# An antibody Fv against an Acidobacteriota acylphosphatase

An aspartate on a helix of the target, an acylphosphatase from Acidobacteriota, meets the starting antibody through a salt bridge, a hydrogen bond and aromatic packing at once. All structures and binding effects described here are predicted by computation, and none is measured.

Target sequence: MITAKRYFVQGRVQGVGFRFFVEDVASGLGLKGFVRNLSDGRVEVYAVGEESVLDRLRDQLQVGPRSSRVEQVVEMAAEVVHSKTFCIERSL

Starting Fv: VH: QVQLVQSGAEVKKPGSSVKVSCKASGGTSTKYFISWVRQAPGQGLEYLGYIVMGNGNARYNQKFKGRVTITADKSTSTAYMELSSLRSEDTAVYYCARSPQYYSGDYKFAYWGQGTMVTVSS VL: DVVMTQSPLSLPVTLGQPASISCRSSQSLVPGLAPQLLYWFQQRPGQSPRRLIYKVSNRSSGVPDRFSGSGSGTDFTLKISRVEAEDVGVYYCMQGDHFPYTFGQGTKLEIK

The predicted pose of the binder on its target:
Amino acid sequence: MITAKRYFVQGRVQGVGFRFFVEDVASGLGLKGFVRNLSDGRVEVYAVGEESVLDRLRDQLQVGPRSSRVEQVVEMAAEVVHSKTFCIERSL
Amino acid sequence: QVQLVQSGAEVKKPGSSVKVSCKASGGTSTKYFISWVRQAPGQGLEYLGYIVMGNGNARYNQKFKGRVTITADKSTSTAYMELSSLRSEDTAVYYCARSPQYYSGDYKFAYWGQGTMVTVSS
Amino acid sequence: DVVMTQSPLSLPVTLGQPASISCRSSQSLVPGLAPQLLYWFQQRPGQSPRRLIYKVSNRSSGVPDRFSGSGSGTDFTLKISRVEAEDVGVYYCMQGDHFPYTFGQGTKLEIK
Repeated sequence: MITAKRYFVQGRVQGVGFRFFVEDVASGLGLKGFVRNLSDGRVEVYAVGEESVLDRLRDQLQVGPRSSRVEQVVEMAAEVVHSKTFCIERSL
Repeated sequence: QVQLVQSGAEVKKPGSSVKVSCKASGGTSTKYFISWVRQAPGQGLEYLGYIVMGNGNARYNQKFKGRVTITADKSTSTAYMELSSLRSEDTAVYYCARSPQYYSGDYKFAYWGQGTMVTVSS
Repeated sequence: DVVMTQSPLSLPVTLGQPASISCRSSQSLVPGLAPQLLYWFQQRPGQSPRRLIYKVSNRSSGVPDRFSGSGSGTDFTLKISRVEAEDVGVYYCMQGDHFPYTFGQGTKLEIK
């Protein structure tokens, strides 16, 4: 079943290659959506796909790239907004 | 070489609790999950849950939620599984298992501990 | 939960002959681009489980090439091209796609 989730990642997660890490993971999993930095220091991930594939993304967000230190991943349900790709969006 | 060494066998009475440790050593990665799996005598394998070692976030099989608690001490690279309100049905060998790192692998359960026998009897 | 059903549960095999173990999931593992997280484990008598196969068909390091995995969707197979005495033990499939992860009930391989 196709669904959408929004993730907020807290910790030392900006300036450590996190957005590129998420783009690589999500694209490799066939997920659609975006990742972006937030002004409060978090990384926001919006993803659309099969629920079990989103679950794999969630596990990868808990790990992050080598330079990162992930403290928390908050998951929320979200409305499906169809897109053709997974991309890095402008920071907010 | 990655090694997982578990605490020794335990004999427990019904209604008590048990805490099994799993110390990870070796390897160069600092980012990994520890999973817990059990095997009752003569039976198959049953998944309990996992913990993210770096931040202590745990996820549980709903069947055991409320009785199982998984924790970690990352300074000693040790994970713990505590099972409360023990019953005779909880008699099993409890294993920890570690995924090889990292997002490049969906390679779970590459390394296993030696197992910890927990016997629940009156 | 996804139920993993193995067949046969007991598998007596003559040394040097092939063996095949079936594993069926109660629902399809992940379709599309994502790899299916289907594993095979070997548990020799008195030992911890050992991962043989990950992602349906990839052999773990140190696993002889006489072991192979295949399948997709709901149907998966572990094959041993020529059974050796050291292959005695119980074989489990496991799915890692739908939490909680679940194992098949096991197949006991014996030399007859």

Numbering runs sequentially along each chain. Binder residues carry the prefix VH or VL, and unprefixed residues belong to the target. Each variant is built on the best design so far, the incumbent, and compared with it.

## VH CDR-H1 and CDR-H2 along the helix and adjoining loop

VH F33R replaces a CDR-H1 phenylalanine that rests against that aspartate, D59, and against V63 one helical turn away. The replacement is predicted to weaken binding greatly, and no reliable pose emerges. Arginine might seem a good partner for D59, but VH K108 already pairs with that carboxylate, so the variant probably trades a useful flat surface for a redundant charge.

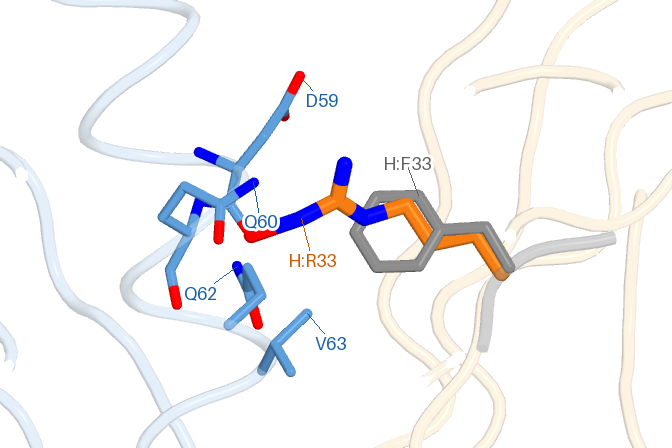
VH F33R beside target D59, Q60, Q62 and V63, with the old side chain in gray, the new one in orange and target residues in blue. Only one of the repeated predictions is pictured each time, with dashes for its possible hydrogen bonds; only those that persist from model to model count as bonds in the text.

In CDR-H2, VH N57L exchanges an amide that hydrogen-bonds to Q62 for a hydrocarbon of similar size. This variant comes out far behind in the prediction. Its position on the target is uncertain, but leucine cannot form the hydrogen bond and may leave the polar end of Q62 poorly satisfied.

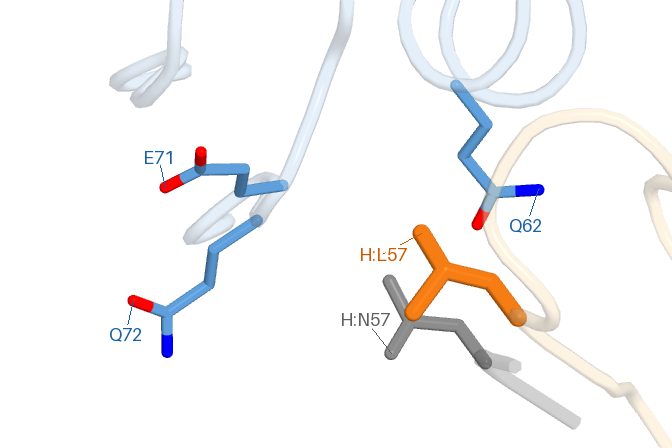
VH N57L with target Q62, E71 and Q72.

VH F33L keeps the side chain over D59 and V63 hydrophobic while removing its ring. The change is predicted to be strongly deleterious. Leucine only grazes V63, and added packing of VH N57 against Q62 does not compensate. Hydrophobicity alone seems insufficient without the reach and shape of phenylalanine.

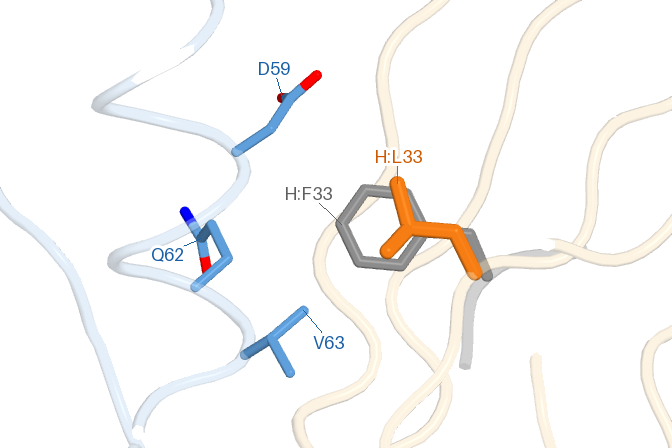
VH F33L with target D59, Q62 and V63.

VH N55S shortens a CDR-H2 residue that bridges the helix and a neighbouring strand, hydrogen-bonding to Q62 and the V70 backbone while lying against E71. It is predicted to diminish binding sharply, and the complex cannot be modelled with confidence. Serine retains a polar group but is plausibly too small to engage both elements.

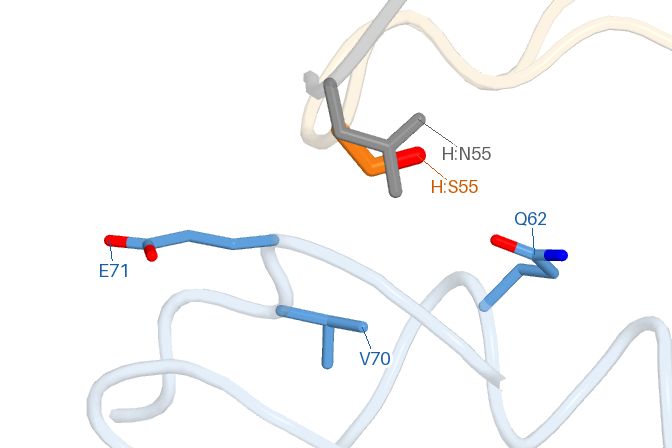
VH N55S with target Q62, V70 and E71.

Where the helix gives way to a loop, VH K31 of CDR-H1 hydrogen-bonds to the backbone of V63 and S68 and lies along V63 and R66. With VH K31Y, the design falls far behind the incumbent in the prediction and has no dependable pose. A flexible chain ending in an ammonium group suits exposed backbone carbonyls, and a rigid phenol probably cannot reach them in the same way.

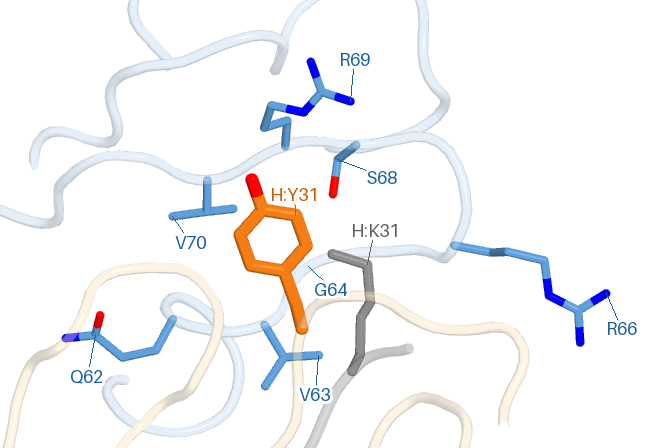
VH K31Y among target Q62, V63, G64, R66, S68, R69 and V70.

## CDR-H3, CDR-L3 and CDR-H1 around the helix

VH Y103L alters a CDR-H3 tyrosine that contacts V25 and Q60 and hydrogen-bonds to Q60 through its own backbone. The replacement is predicted to be neutral and is not carried forward. Leucine makes no persistent contact with the target, so the contacts do not readily explain the tolerance; those of the tyrosine may simply contribute little.

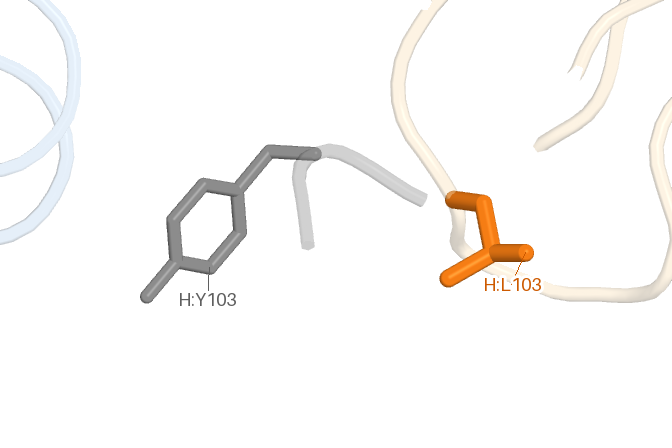
VH Y103L, with the old binder laid onto the new pose and no target residue close enough to be drawn.

VL D97Y puts an aromatic ring in place of the CDR-L3 aspartate that forms a salt bridge with R56. Binding is predicted to weaken greatly. The tyrosine does hydrogen-bond to E50 and settle against S52 and V53, and VL H98 gains a hydrogen bond to S52. The lost charge pair apparently matters more than these additions.

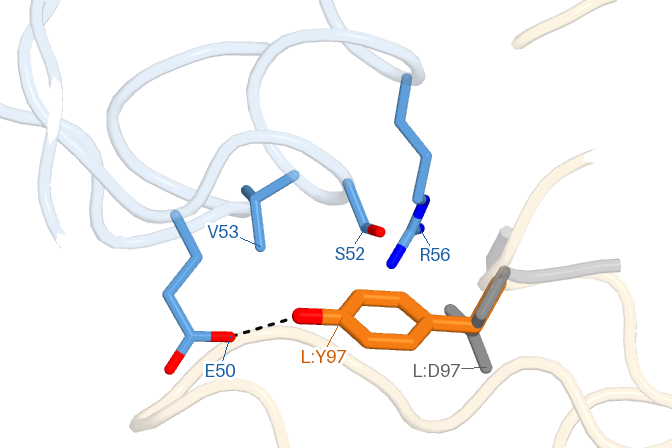
VL D97Y with target E50, S52, V53 and R56.

VH F33S reduces the ring covering D59 and V63 to a small hydroxyl side chain. The variant comes out behind in the prediction. Serine has no lasting hold on the target, although VH Y103 now touches D24 and VL A34 touches L29. Loss of ring packing fits the arginine, leucine and serine results alike, but why serine costs the least is unclear.

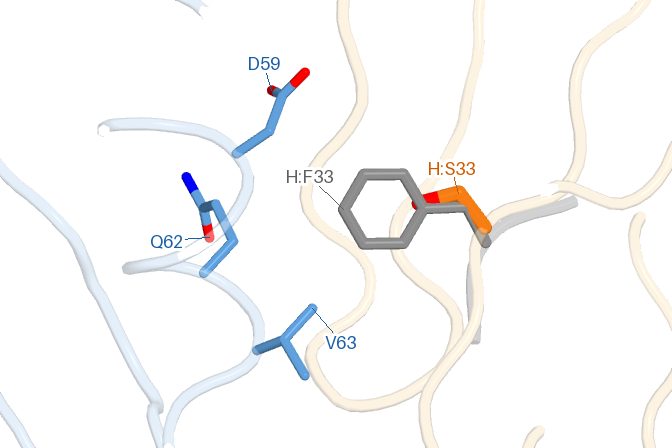
VH F33S with target D59, Q62 and V63.

VH K31M preserves a long, flexible chain where lysine runs along V63 and R66, but removes the amine that bonds to the V63 and S68 backbone. It is predicted to be strongly deleterious, and no trustworthy pose results. The aliphatic part of lysine thus appears inadequate without its charged, hydrogen-donating tip.

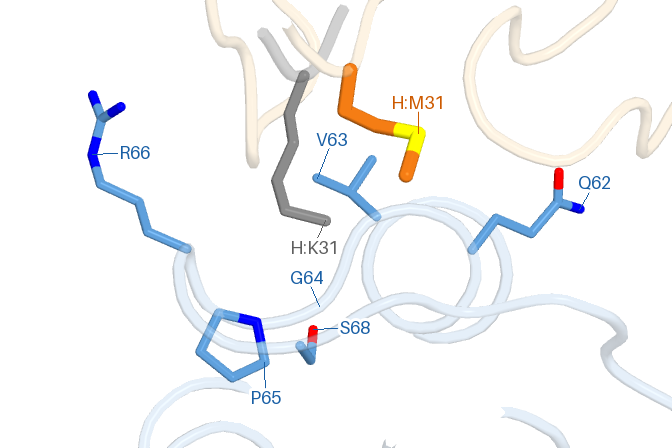
VH K31M among target Q62, V63, G64, P65, R66 and S68.

In CDR-L3, VL H98Q changes a histidine that only brushes S52. Predicted binding is essentially unchanged, and the histidine stays. Glutamine is just as marginal a contact, while VL D97 picks up a hydrogen bond to S52. This position probably lies too near the rim for a polar exchange to matter.

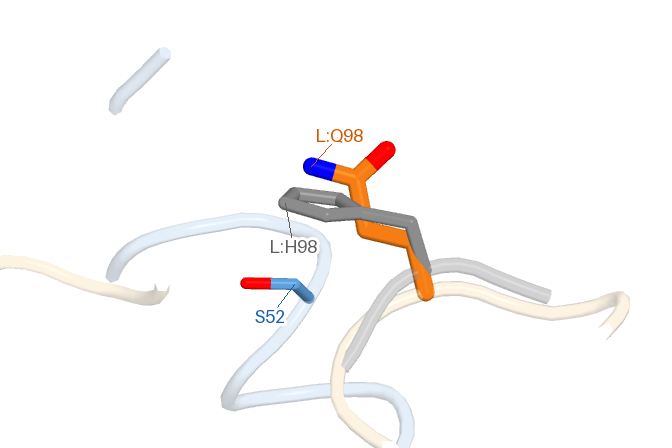
VL H98Q with target S52.

VH K31D shortens the side chain that reaches the V63 and S68 backbone and reverses its charge. This is predicted to diminish binding severely, leaving the placement of the Fv unresolved. A carboxylate cannot donate hydrogen bonds and would be expected to sit unfavorably among carbonyl oxygens.

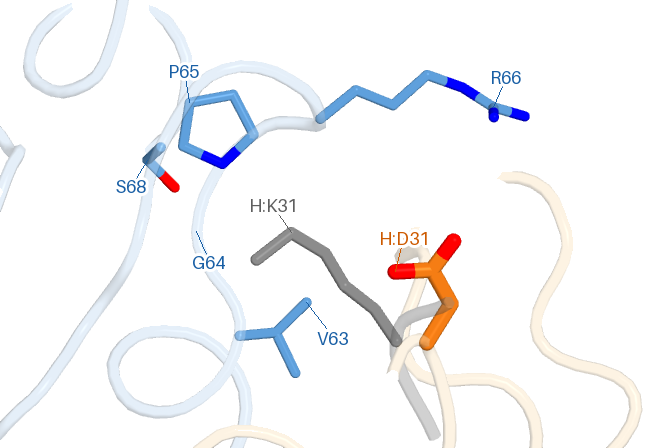
VH K31D among target V63, G64, P65, R66 and S68.

## VL CDR-L1 near L29 and V53

VL P35W introduces a bulky indole at a CDR-L1 proline whose backbone hydrogen-bonds to R56. The replacement is predicted to weaken binding, so the starting design remains the incumbent. Tryptophan reaches L29, but the bond to R56 disappears, as does the contact of VL A34 with V53. Proline may hold the loop in a shape that supports both.

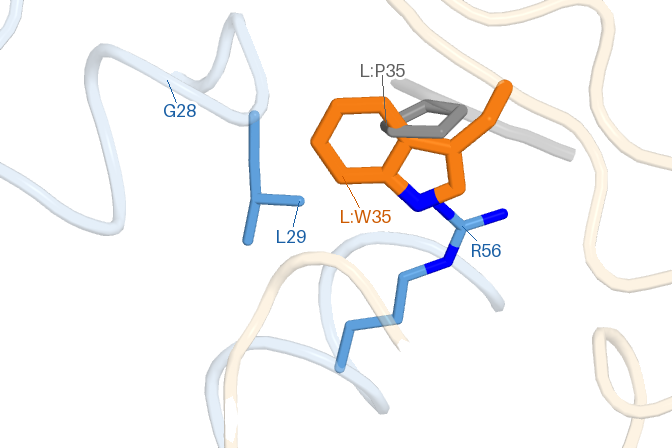
VL P35W with target G28, L29 and R56.

VL P31L replaces another proline in the same loop, one that scarcely reaches E50. The variant comes out ahead in the prediction and becomes the incumbent. Leucine lies against E50 and V53, while VL A34 gains packing with L29 and VH N57 with Q62. VH Y103 loses its packing and backbone hydrogen bond with Q60. Better coverage of the nonpolar surface at V53 and L29 is the likely source of the gain.

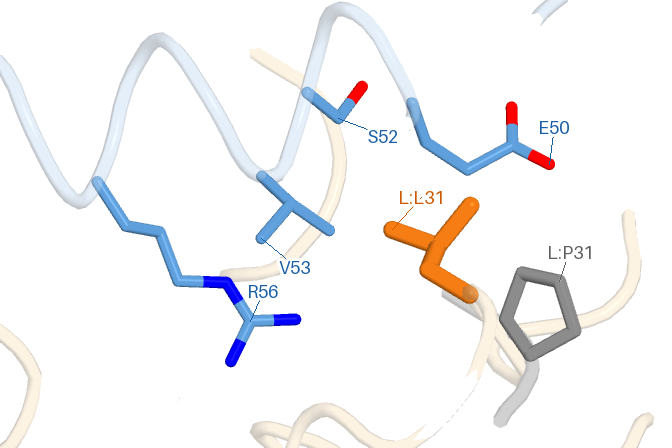
VL P31L with target E50, S52, V53 and R56.

On that background, VL L33I moves the branch point of a side chain resting on G30. It is predicted to boost binding and is retained. Isoleucine keeps the G30 contact and adds L29, which suggests that the β-branched shape fits the end of this target helix more closely.

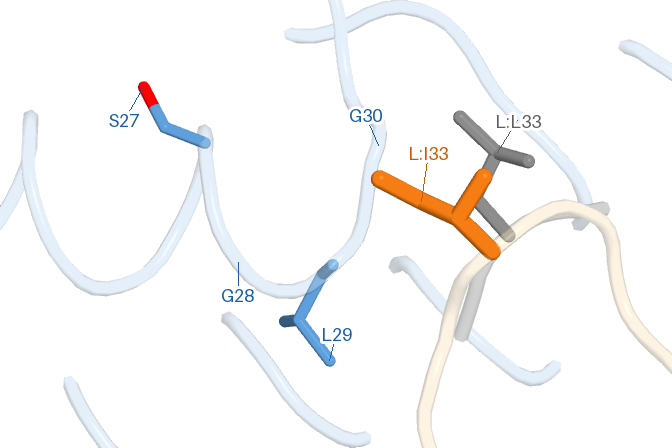
VL L33I with target S27, G28, L29 and G30.

## Polar contacts at the target loop, R56 and Q62

VH K31R conserves the positive charge of a lysine that, in the current incumbent, hydrogen-bonds to the backbone of V63, P65 and S68 and to the S68 side chain, while packing against V63, P65 and R66. The replacement is predicted to be deleterious and is dropped. Arginine keeps the packing and bonds to the backbone of V63, G64 and P65, but no longer to S68. The penalty is milder than for tyrosine, methionine or aspartate, implying that a cationic donor helps and that the compact ammonium group fits best.

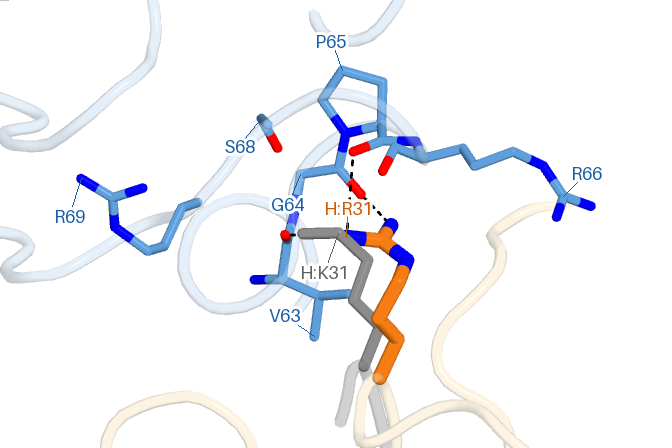
VH K31R among target V63, G64, P65, R66, S68 and R69.

VL L37V trims a CDR-L1 leucine that leans on R56. The variant comes out level in the prediction, and leucine is kept. Valine makes only glancing contact with R56, so this packing seems less important than the polar interactions of that arginine.

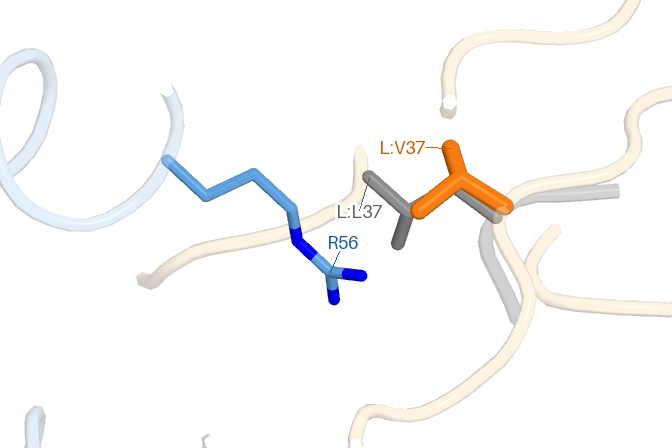
VL L37V with target R56.

VH N55T places a β-branched alcohol where the incumbent's asparagine hydrogen-bonds to Q62 and touches E71. The change is predicted to be beneficial and is carried forward. Threonine preserves the Q62 hydrogen bond and packs against Q62 and V70 instead of E71, while a hydrogen bond from VL H98 to S52 is lost. Since serine fares so poorly here, the extra methyl group probably supplies packing or orients the hydroxyl, although the two variants are built on different incumbents.

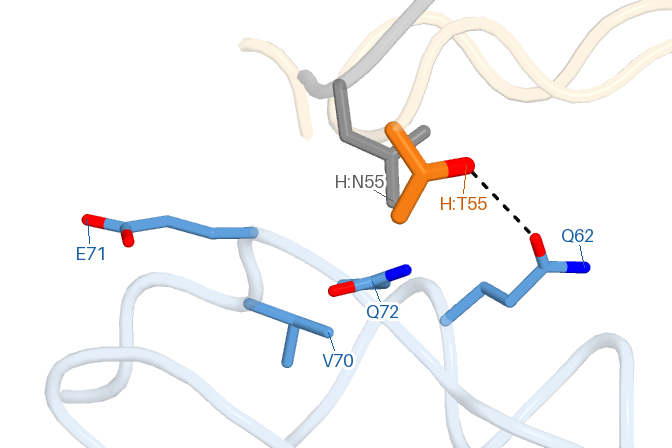
VH N55T with target Q62, V70, E71 and Q72.

## The assembled interface

The best design overall combines VL P31L/L33I with VH N55T. It comes out far ahead of the start in the prediction, and its interface is modelled with confidence.

Final Fv: VH: QVQLVQSGAEVKKPGSSVKVSCKASGGTSTKYFISWVRQAPGQGLEYLGYIVMGTGNARYNQKFKGRVTITADKSTSTAYMELSSLRSEDTAVYYCARSPQYYSGDYKFAYWGQGTMVTVSS VL: DVVMTQSPLSLPVTLGQPASISCRSSQSLVLGIAPQLLYWFQQRPGQSPRRLIYKVSNRSSGVPDRFSGSGSGTDFTLKISRVEAEDVGVYYCMQGDHFPYTFGQGTKLEIK

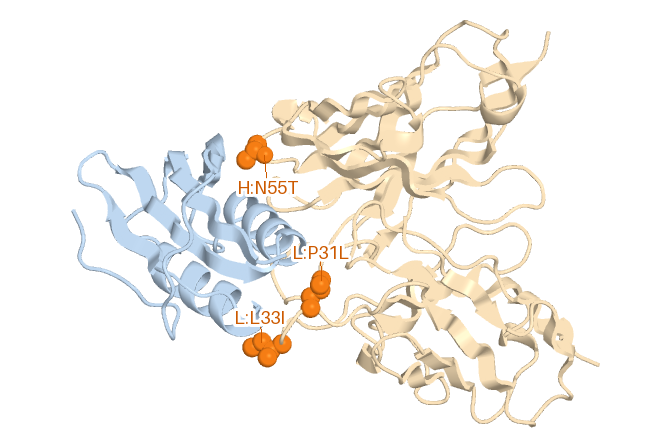
The whole final complex, with the target in pale blue, the binder in pale orange and side chains that differ from the start as orange spheres.

In this complex VL I33 contacts G30, while L29 is covered by VL A34. CDR-H3 lays VH Y102 against R66, VH Y103 against F21, V25 and Q60, and VH Y107 against Q60. VH Y50 and VH K108 still engage D59, and VH R59 pairs with D55 despite the nearby positive charge of R58, but no variant probes these polar contacts.

The predictions favor a binder with lysine at VH 31 for the backbone of the target loop, phenylalanine at VH 33 over D59 and V63, and aspartate at VL 97 opposite R56. Around Q62 they favor hydrogen-bonding side chains: asparagine at VH 57 and, at VH 55, a threonine that also packs. In CDR-L1 they favor leucine at VL 31 and isoleucine at VL 33 against the patch around V53, L29 and G30, with proline retained at VL 35. VH 103, VL 37 and VL 98 each tolerate the one replacement tried. The predictions disfavor removing the ring at VH 33, shrinking VH 55 to serine, substituting even arginine at VH 31, and giving up the polar bonds to R56 or Q62 for hydrophobic bulk.